Interviewer: What surface of the target does this binder cover?

Designer: The target is arsenate reductase from Tetrasphaera, and the binder, an antibody Fv, covers mainly one helix and its surroundings. The structures and binding changes are all computed, not measured in a lab.

Interviewer: The target sequence is: MSETTILHNPRCSTSRAALEKADALGSDVAIRDYLKEPLTEQELRHLVAILQDPVEDLVRRDPHFLELGLDVEHVDDAESVIATLLAHPKLLQRPILIRDGVAIIGRPKERVAAFLKGDVHAE

The starting Fv is: VH: QVQLVQSGAEVKKPGASVKVSCKGSGYTFTDYFMHWVRQAPGQRLEWIGEISPRNGYIYYNQKFKGRVTLTVDISASTAYMELSSLRSEDTAVYYCARAVPPGDWPRDMAVWGQGTLVTVSS VL: DVVMTQSPLSLPVTPGEPASISCRSSQSLKKIFGQKLFNWYLQKPGQSPQLLIYGISNRASGVPDRFSGSGSGTDFTLKISRVEAEDVGVYYCMQGFYDPPTFGQGTKVEIK

The two are predicted to dock like this:
Amino acid sequence: MSETTILHNPRCSTSRAALEKADALGSDVAIRDYLKEPLTEQELRHLVAILQDPVEDLVRRDPHFLELGLDVEHVDDAESVIATLLAHPKLLQRPILIRDGVAIIGRPKERVAAFLKGDVHAE
Amino acid sequence: QVQLVQSGAEVKKPGASVKVSCKGSGYTFTDYFMHWVRQAPGQRLEWIGEISPRNGYIYYNQKFKGRVTLTVDISASTAYMELSSLRSEDTAVYYCARAVPPGDWPRDMAVWGQGTLVTVSS
Amino acid sequence: DVVMTQSPLSLPVTPGEPASISCRSSQSLKKIFGQKLFNWYLQKPGQSPQLLIYGISNRASGVPDRFSGSGSGTDFTLKISRVEAEDVGVYYCMQGFYDPPTFGQGTKVEIK
């Protein structure tokens, strides 16, 4: 069984819930605190390449996004998403679960359990 | 059986464009990345780019500086590579290649087309 | 671009003889999200490339156990414990960690 990488924000309750679920299931995980160790351009490109969800969903549309003056239409394809997240790691949607060349956004929480149990599509 | 079948050989003049097709069969076309790789006579393999039919992600080798366009026609289970402003050094065999089965990394190219020779000459 | 350098470039062998091919990258290759993005391919005469080894040491489906891969950092090796006539062709290493993915020059394995 391959190790699952979880892109994690300790201050996010949904991100913490993913770790709690992994622990409860006895899953083999590697935790990446992406605010302490931001994703490189290469890592972001690989993430976008393997993401099962729409690429634009990787970018949070929260008050920070609005404060930066970003435009939703400007952040809607792979290159713009990568550039945005490289410049603004705090905008990364979380948690992200990655295993065996597949990545998902762990929202809602039910997707996390399905993914950890080996469901490739988690839906 | 999983197969990638490419269009036939092409002879082009410098400055022209070529569009190579790659029809996939025996698998769910939208589940896998398609890569394009070329091999000039006597040279190493050279990666051109990748496209995901699932989400439209495309990435090109910067060496081709906007001369290459990758597209897919999902209804025909066919990928296309178009290379414009052809030069003599673009003479090569062009391959399409599909990634390994779902759940593996998209750059492990397990299934290859038969190759398409493109000759660029005056 | 990351340069992949193979040695030797030509490797004549007698059937039943072991063979070893080296590949060196110009930069250290490291895991990305737990994956080792280093592969070996074989291109038999007149054929398209075929995947032999992925993730440094994992044999692709249908690849005989006489093929093995190893290495880390910048230095990687493909070994064939006993070469068979069907193993002739050009072997390429490839890294997929850095963009663009890049291949070695190839090592031509042929029967003496």

Numbering runs sequentially along each chain. The first mutant pairs heavy-chain Trp105Arg and Arg107Gly in CDR-H3. The tryptophan rests on target Ile50 and Gly101, and the arginine grazes target His46. Gain, loss or no change?

Designer: A large predicted loss, with no reliable pose. Placing a charge against a nonpolar patch may hurt, as may loosening the loop with glycine, but the effects cannot be separated.

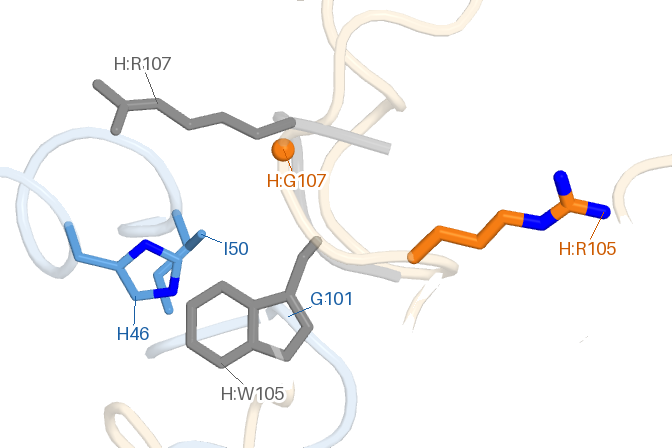
Heavy-chain Trp105Arg and Arg107Gly near target His46, Ile50 and Gly101, with old side chains gray, new ones orange and target residues blue. These views use one predicted model apiece and draw its polar contacts as dashes; the discussion ignores those that don't recur across predictions.

Interviewer: What's the binding outcome of heavy-chain Arg107Asn alone, at that glancing contact with target His46?

Designer: A large predicted reduction, and the binder's placement becomes uncertain. So faint a contact hardly explains it; perhaps arginine supports the loop's shape.

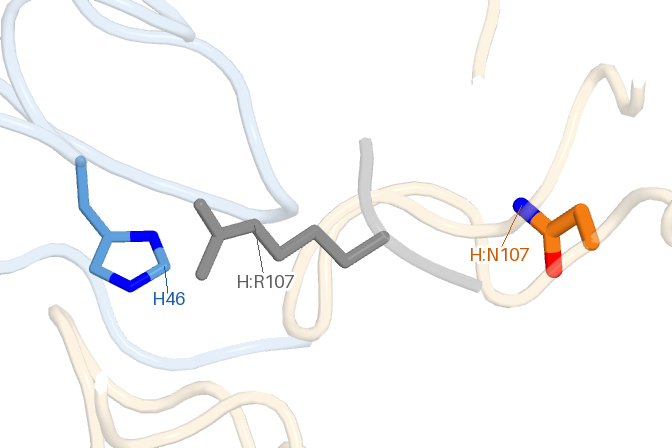
Heavy-chain Arg107Asn, overlaid on the baseline pose, beside target His46.

Interviewer: In CDR-H2, heavy-chain Tyr57 lies against target Arg45, Val48, Ala49 and Ala78. Does Tyr57Trp improve binding?

Designer: No, a severe predicted regression, without a dependable pose. The larger indole may not fit where tyrosine meets the helix.

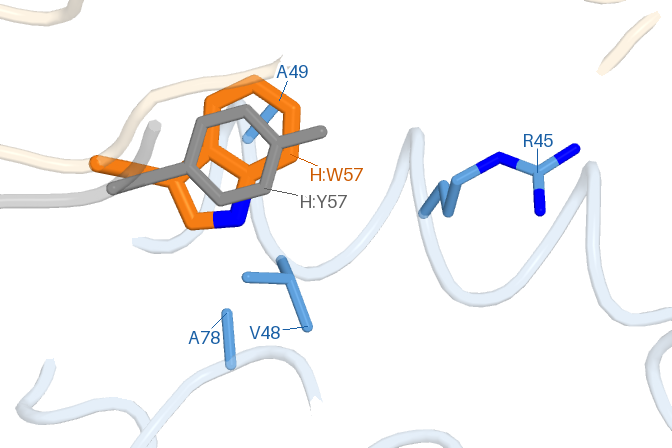
Heavy-chain Tyr57Trp with target Arg45, Val48, Ala49 and Ala78.

Interviewer: Light-chain Phe33, in CDR-L1, nestles among target Leu39, Glu43, Leu47 and Ile98. Predict the consequence of Phe33Leu for engagement.

Designer: Probably weaker engagement. No clear pose emerges, but leucine, though hydrophobic, likely covers this mostly nonpolar patch less fully than a flat ring.

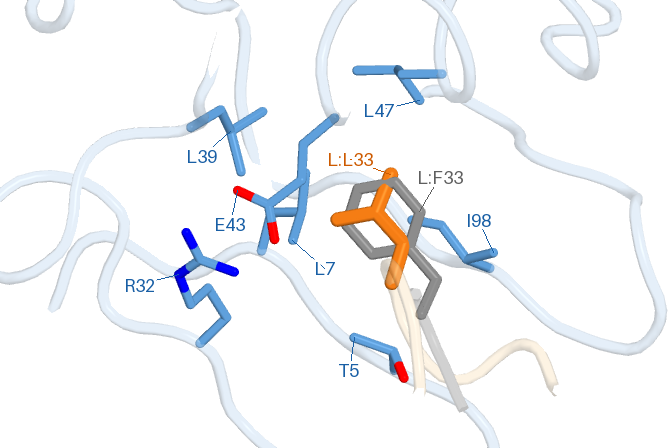
Light-chain Phe33Leu among target Leu39, Glu43, Leu47 and Ile98.

Interviewer: Heavy-chain Trp105Ala removes the ring lying on target Ile50 and Gly101. Gain, loss or no change?

Designer: A predicted loss. The new contacts are uncertain, but a methyl group presumably buries too little surface.

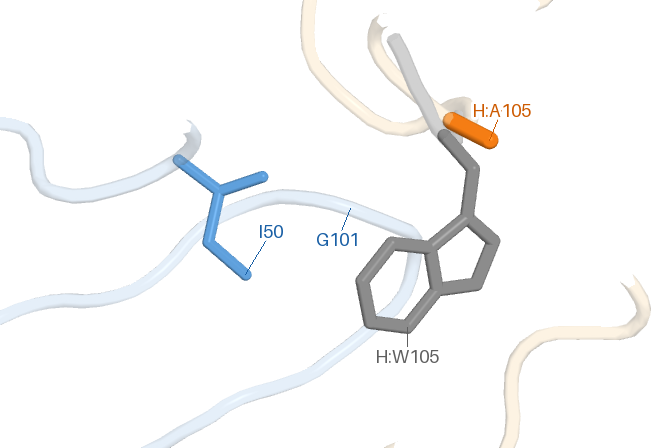
Heavy-chain Trp105Ala with target Ile50 and Gly101.

Interviewer: Take heavy-chain Trp105Met at the same spot, plus light-chain Phe97Tyr and Tyr98His in CDR-L3. Phe97 brushes target Gln42 and His46, while Tyr98 leans on that glutamine. What's the binding outcome?

Designer: A computed reduction, with no trustworthy pose and no way to blame one substitution. The starting design remains the baseline.

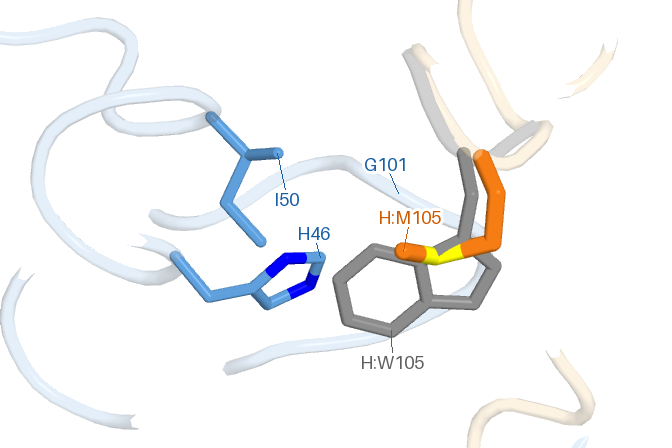
Heavy-chain Trp105Met with target His46, Ile50 and Gly101.

Interviewer: Heavy-chain Asp31 in CDR-H1 and Ser52 in CDR-H2 make no consistent target contact. Do Asp31Tyr and Ser52Asn together improve binding?

Designer: Yes, a predicted improvement, and both enter the baseline. Tyr31 meets target His121 and Glu123, hydrogen-bonding to the latter's backbone, while Asn52 bonds to the backbone of target Ala49. Nearby, heavy-chain Arg54 settles against target Gln52, and heavy-chain Asn55 bonds to the backbones of target Val48 and Ala49. Heavy-chain Asp104 loses its backbone bond to target Asp100. Asparagine's longer reach may help seat CDR-H2 at the helix's end, though neither substitution can take sole credit.

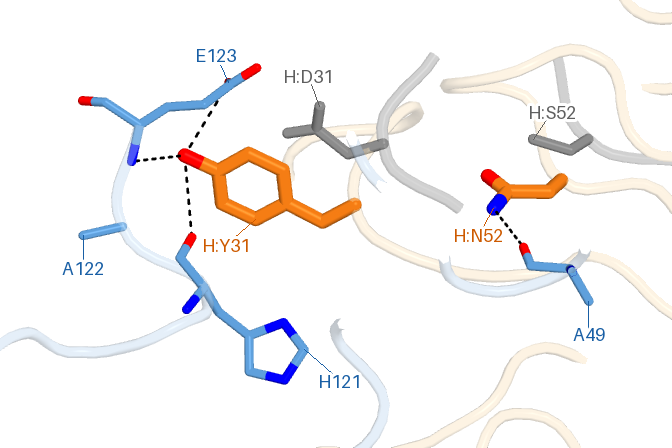
Heavy-chain Asp31Tyr and Ser52Asn with target Ala49, His121 and Glu123.

Interviewer: Light-chain Leu37, in CDR-L1, only skims target His46. What does Leu37His do to engagement?

Designer: Probably much weaker engagement, with the pose unresolved. The old contact explains little, but a polar ring might disturb packing beneath the binder's loops.

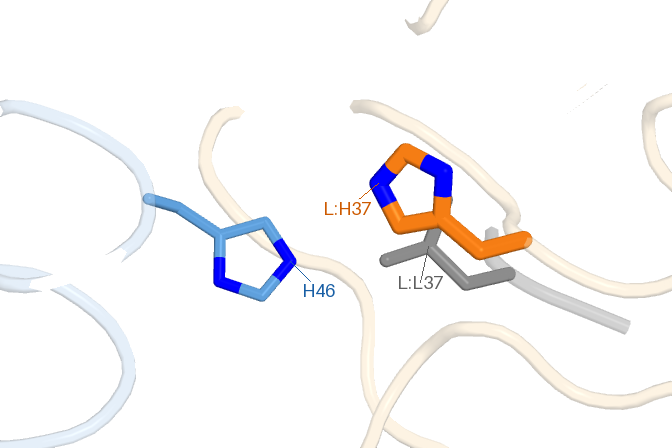
Light-chain Leu37His beside target His46.

Interviewer: In the same loop, light-chain Gln35 has no regular partner on the target. Gain, loss or no change from Gln35Lys?

Designer: A predicted gain, which is carried forward. Lysine finds no regular partner either, but light-chain Phe33 now reaches target Leu7, and heavy-chain Asn55 gives up its bond to target Val48. Longer-range attraction to the target's acidic residues is plausible, though the contacts don't establish a cause.

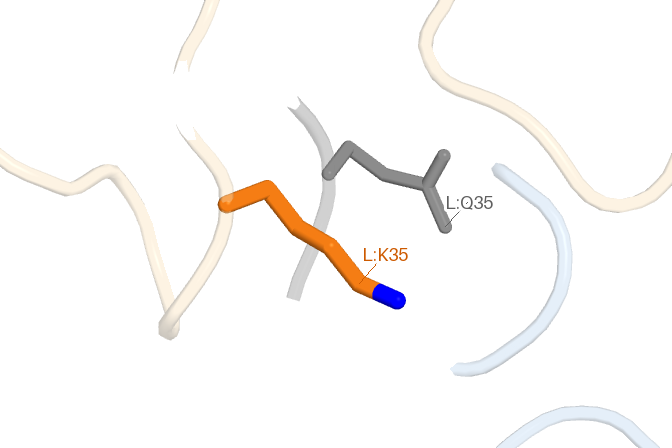
Light-chain Gln35Lys, with no target residue near enough to show.

Interviewer: In this baseline, light-chain Tyr98 just grazes target Gln42. What's the binding outcome of Tyr98His alone?

Designer: A modelled improvement, so it joins the baseline. Histidine touches that glutamine just as lightly, and heavy-chain Arg107 stops packing against target His46, so the contacts offer no clear reason. This substitution is also in the unfavorable triple mutant, on a different baseline, so a group's result need not apply to each member.

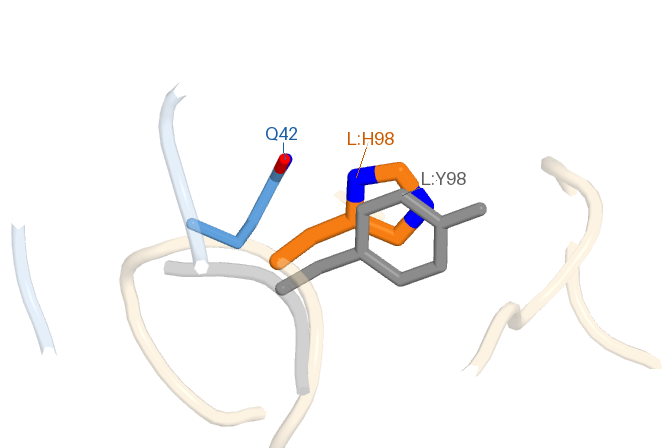
Light-chain Tyr98His beside target Gln42.

Interviewer: Consider heavy-chain Gly103Tyr with light-chain Phe33Trp and Phe97His. Gly103, in CDR-H3, skims target Asp100, and Phe97 rests on target Gln42. Phe33 contacts target Leu7, Leu39, Glu43, His46 and Ile98, with its backbone hydrogen-bonded to that glutamate. Does this mutant improve binding?

Designer: No, a large predicted regression. Tyr103 makes no lasting contact, His97 scarcely reaches target Gln42, and Trp33 loses target His46 while keeping its other partners. Looser packing along the helix or lost glycine flexibility could be responsible; the mutant isolates neither.

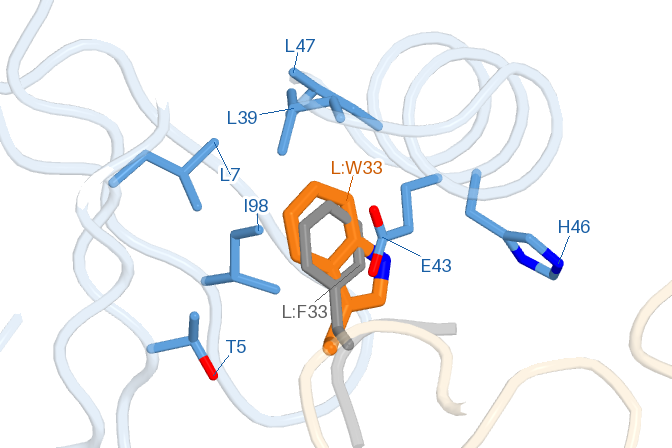
Light-chain Phe33Trp among target Leu7, Leu39, Glu43, His46 and Ile98.

Interviewer: Heavy-chain Gly56, in CDR-H2, has no persistent target contact. Predict the consequence of Gly56Leu.

Designer: Probably weaker engagement. Leucine adds no stable contact, and the backbone bond from light-chain Phe33 to target Glu43 disappears. Glycine may allow a turn that leucine strains, shifting how the Fv sits.

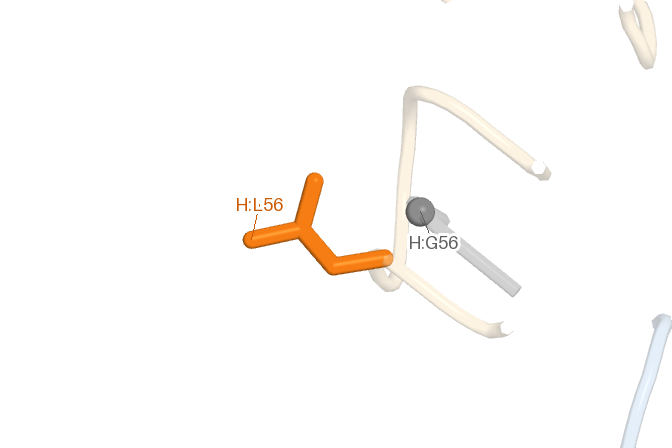
Heavy-chain Gly56Leu, with no target residue close enough to draw.

Interviewer: Another mutant combines heavy-chain Tyr31Asp and Trp105Met with light-chain Lys31Glu in CDR-L1. The tyrosine currently lies against target His121 and bonds to its backbone, the tryptophan rests on target His46, and the lysine brushes target Glu43. Gain, loss or no change?

Designer: A predicted gain, and all three are kept. The restored aspartate loses the tyrosine's contacts, methionine still packs against target His46, and glutamate still brushes target Glu43. These contacts don't explain the gain, especially with like charges now adjacent. They do suggest that the tyrosine is dispensable and that, in this setting, methionine is long and nonpolar enough to replace tryptophan.

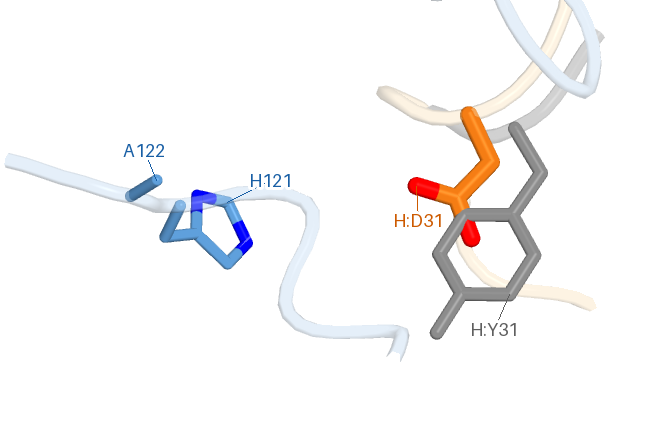
Heavy-chain Tyr31Asp with target His121 and Ala122.

Interviewer: Heavy-chain Asn52 hydrogen-bonds to the backbone of target Ala49. What's the binding outcome of Asn52Glu?

Designer: A large predicted reduction, so asparagine stays. Glutamate only grazes that alanine. The likely reason is that an amide can donate a hydrogen bond to a backbone carbonyl, whereas a carboxylate cannot and is costly to bury.

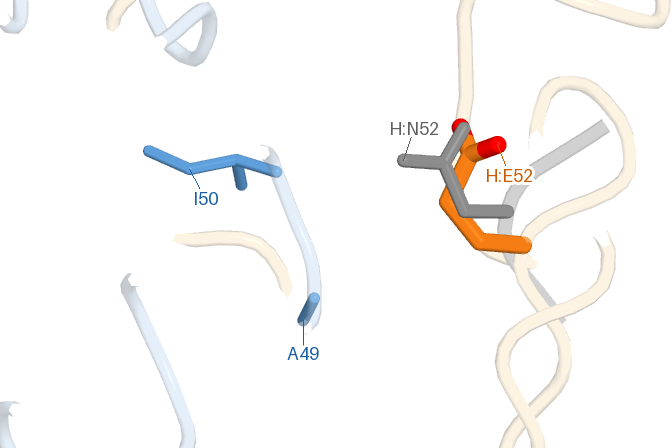
Heavy-chain Asn52Glu with target Ala49 and Ile50.

Interviewer: Which design ranks highest overall?

Designer: The one carrying heavy-chain Ser52Asn and Trp105Met with light-chain Lys31Glu, Gln35Lys and Tyr98His. It is predicted to bind far better than the starting design, with a confidently modelled interface. Its sequence is: VH: QVQLVQSGAEVKKPGASVKVSCKGSGYTFTDYFMHWVRQAPGQRLEWIGEINPRNGYIYYNQKFKGRVTLTVDISASTAYMELSSLRSEDTAVYYCARAVPPGDMPRDMAVWGQGTLVTVSS VL: DVVMTQSPLSLPVTPGEPASISCRSSQSLKEIFGKKLFNWYLQKPGQSPQLLIYGISNRASGVPDRFSGSGSGTDFTLKISRVEAEDVGVYYCMQGFHDPPTFGQGTKVEIK

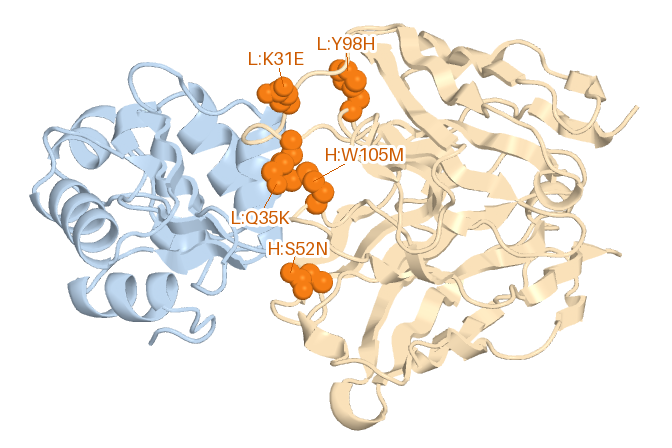
The final complex, with the target pale blue, the binder pale orange and side chains that differ from the start as orange spheres.

Interviewer: What does this target want from a binder?

Designer: The predictions favor close packing along the target helix from Gln42 to Ile50. Aromatic rings supply much of it: light-chain Phe33 on target Leu39, Glu43, His46 and Ile98, light-chain Phe97 on target Gln42, and heavy-chain Phe33 and Tyr57 around target Ala49. Nonpolar heavy-chain Met105 and Pro106 and light-chain Ile32 surround target His46.

Polar contacts complete the interface. The amides of heavy-chain Asn52 and Asn55 bond to target backbone at the helix's end, and light-chain Asp99 forms a salt bridge with target Arg45, which heavy-chain Tyr59 flanks. Light-chain Lys35 and His98 are also favored, for less evident reasons.

In the heavy chain, the predictions argue against glutamate at 52, leucine at 56, tryptophan at 57 and alanine at 105, and in the light chain against shrinking Phe33 to leucine. They also favor keeping heavy-chain Arg107 and light-chain Leu37, however little these appear to touch the target.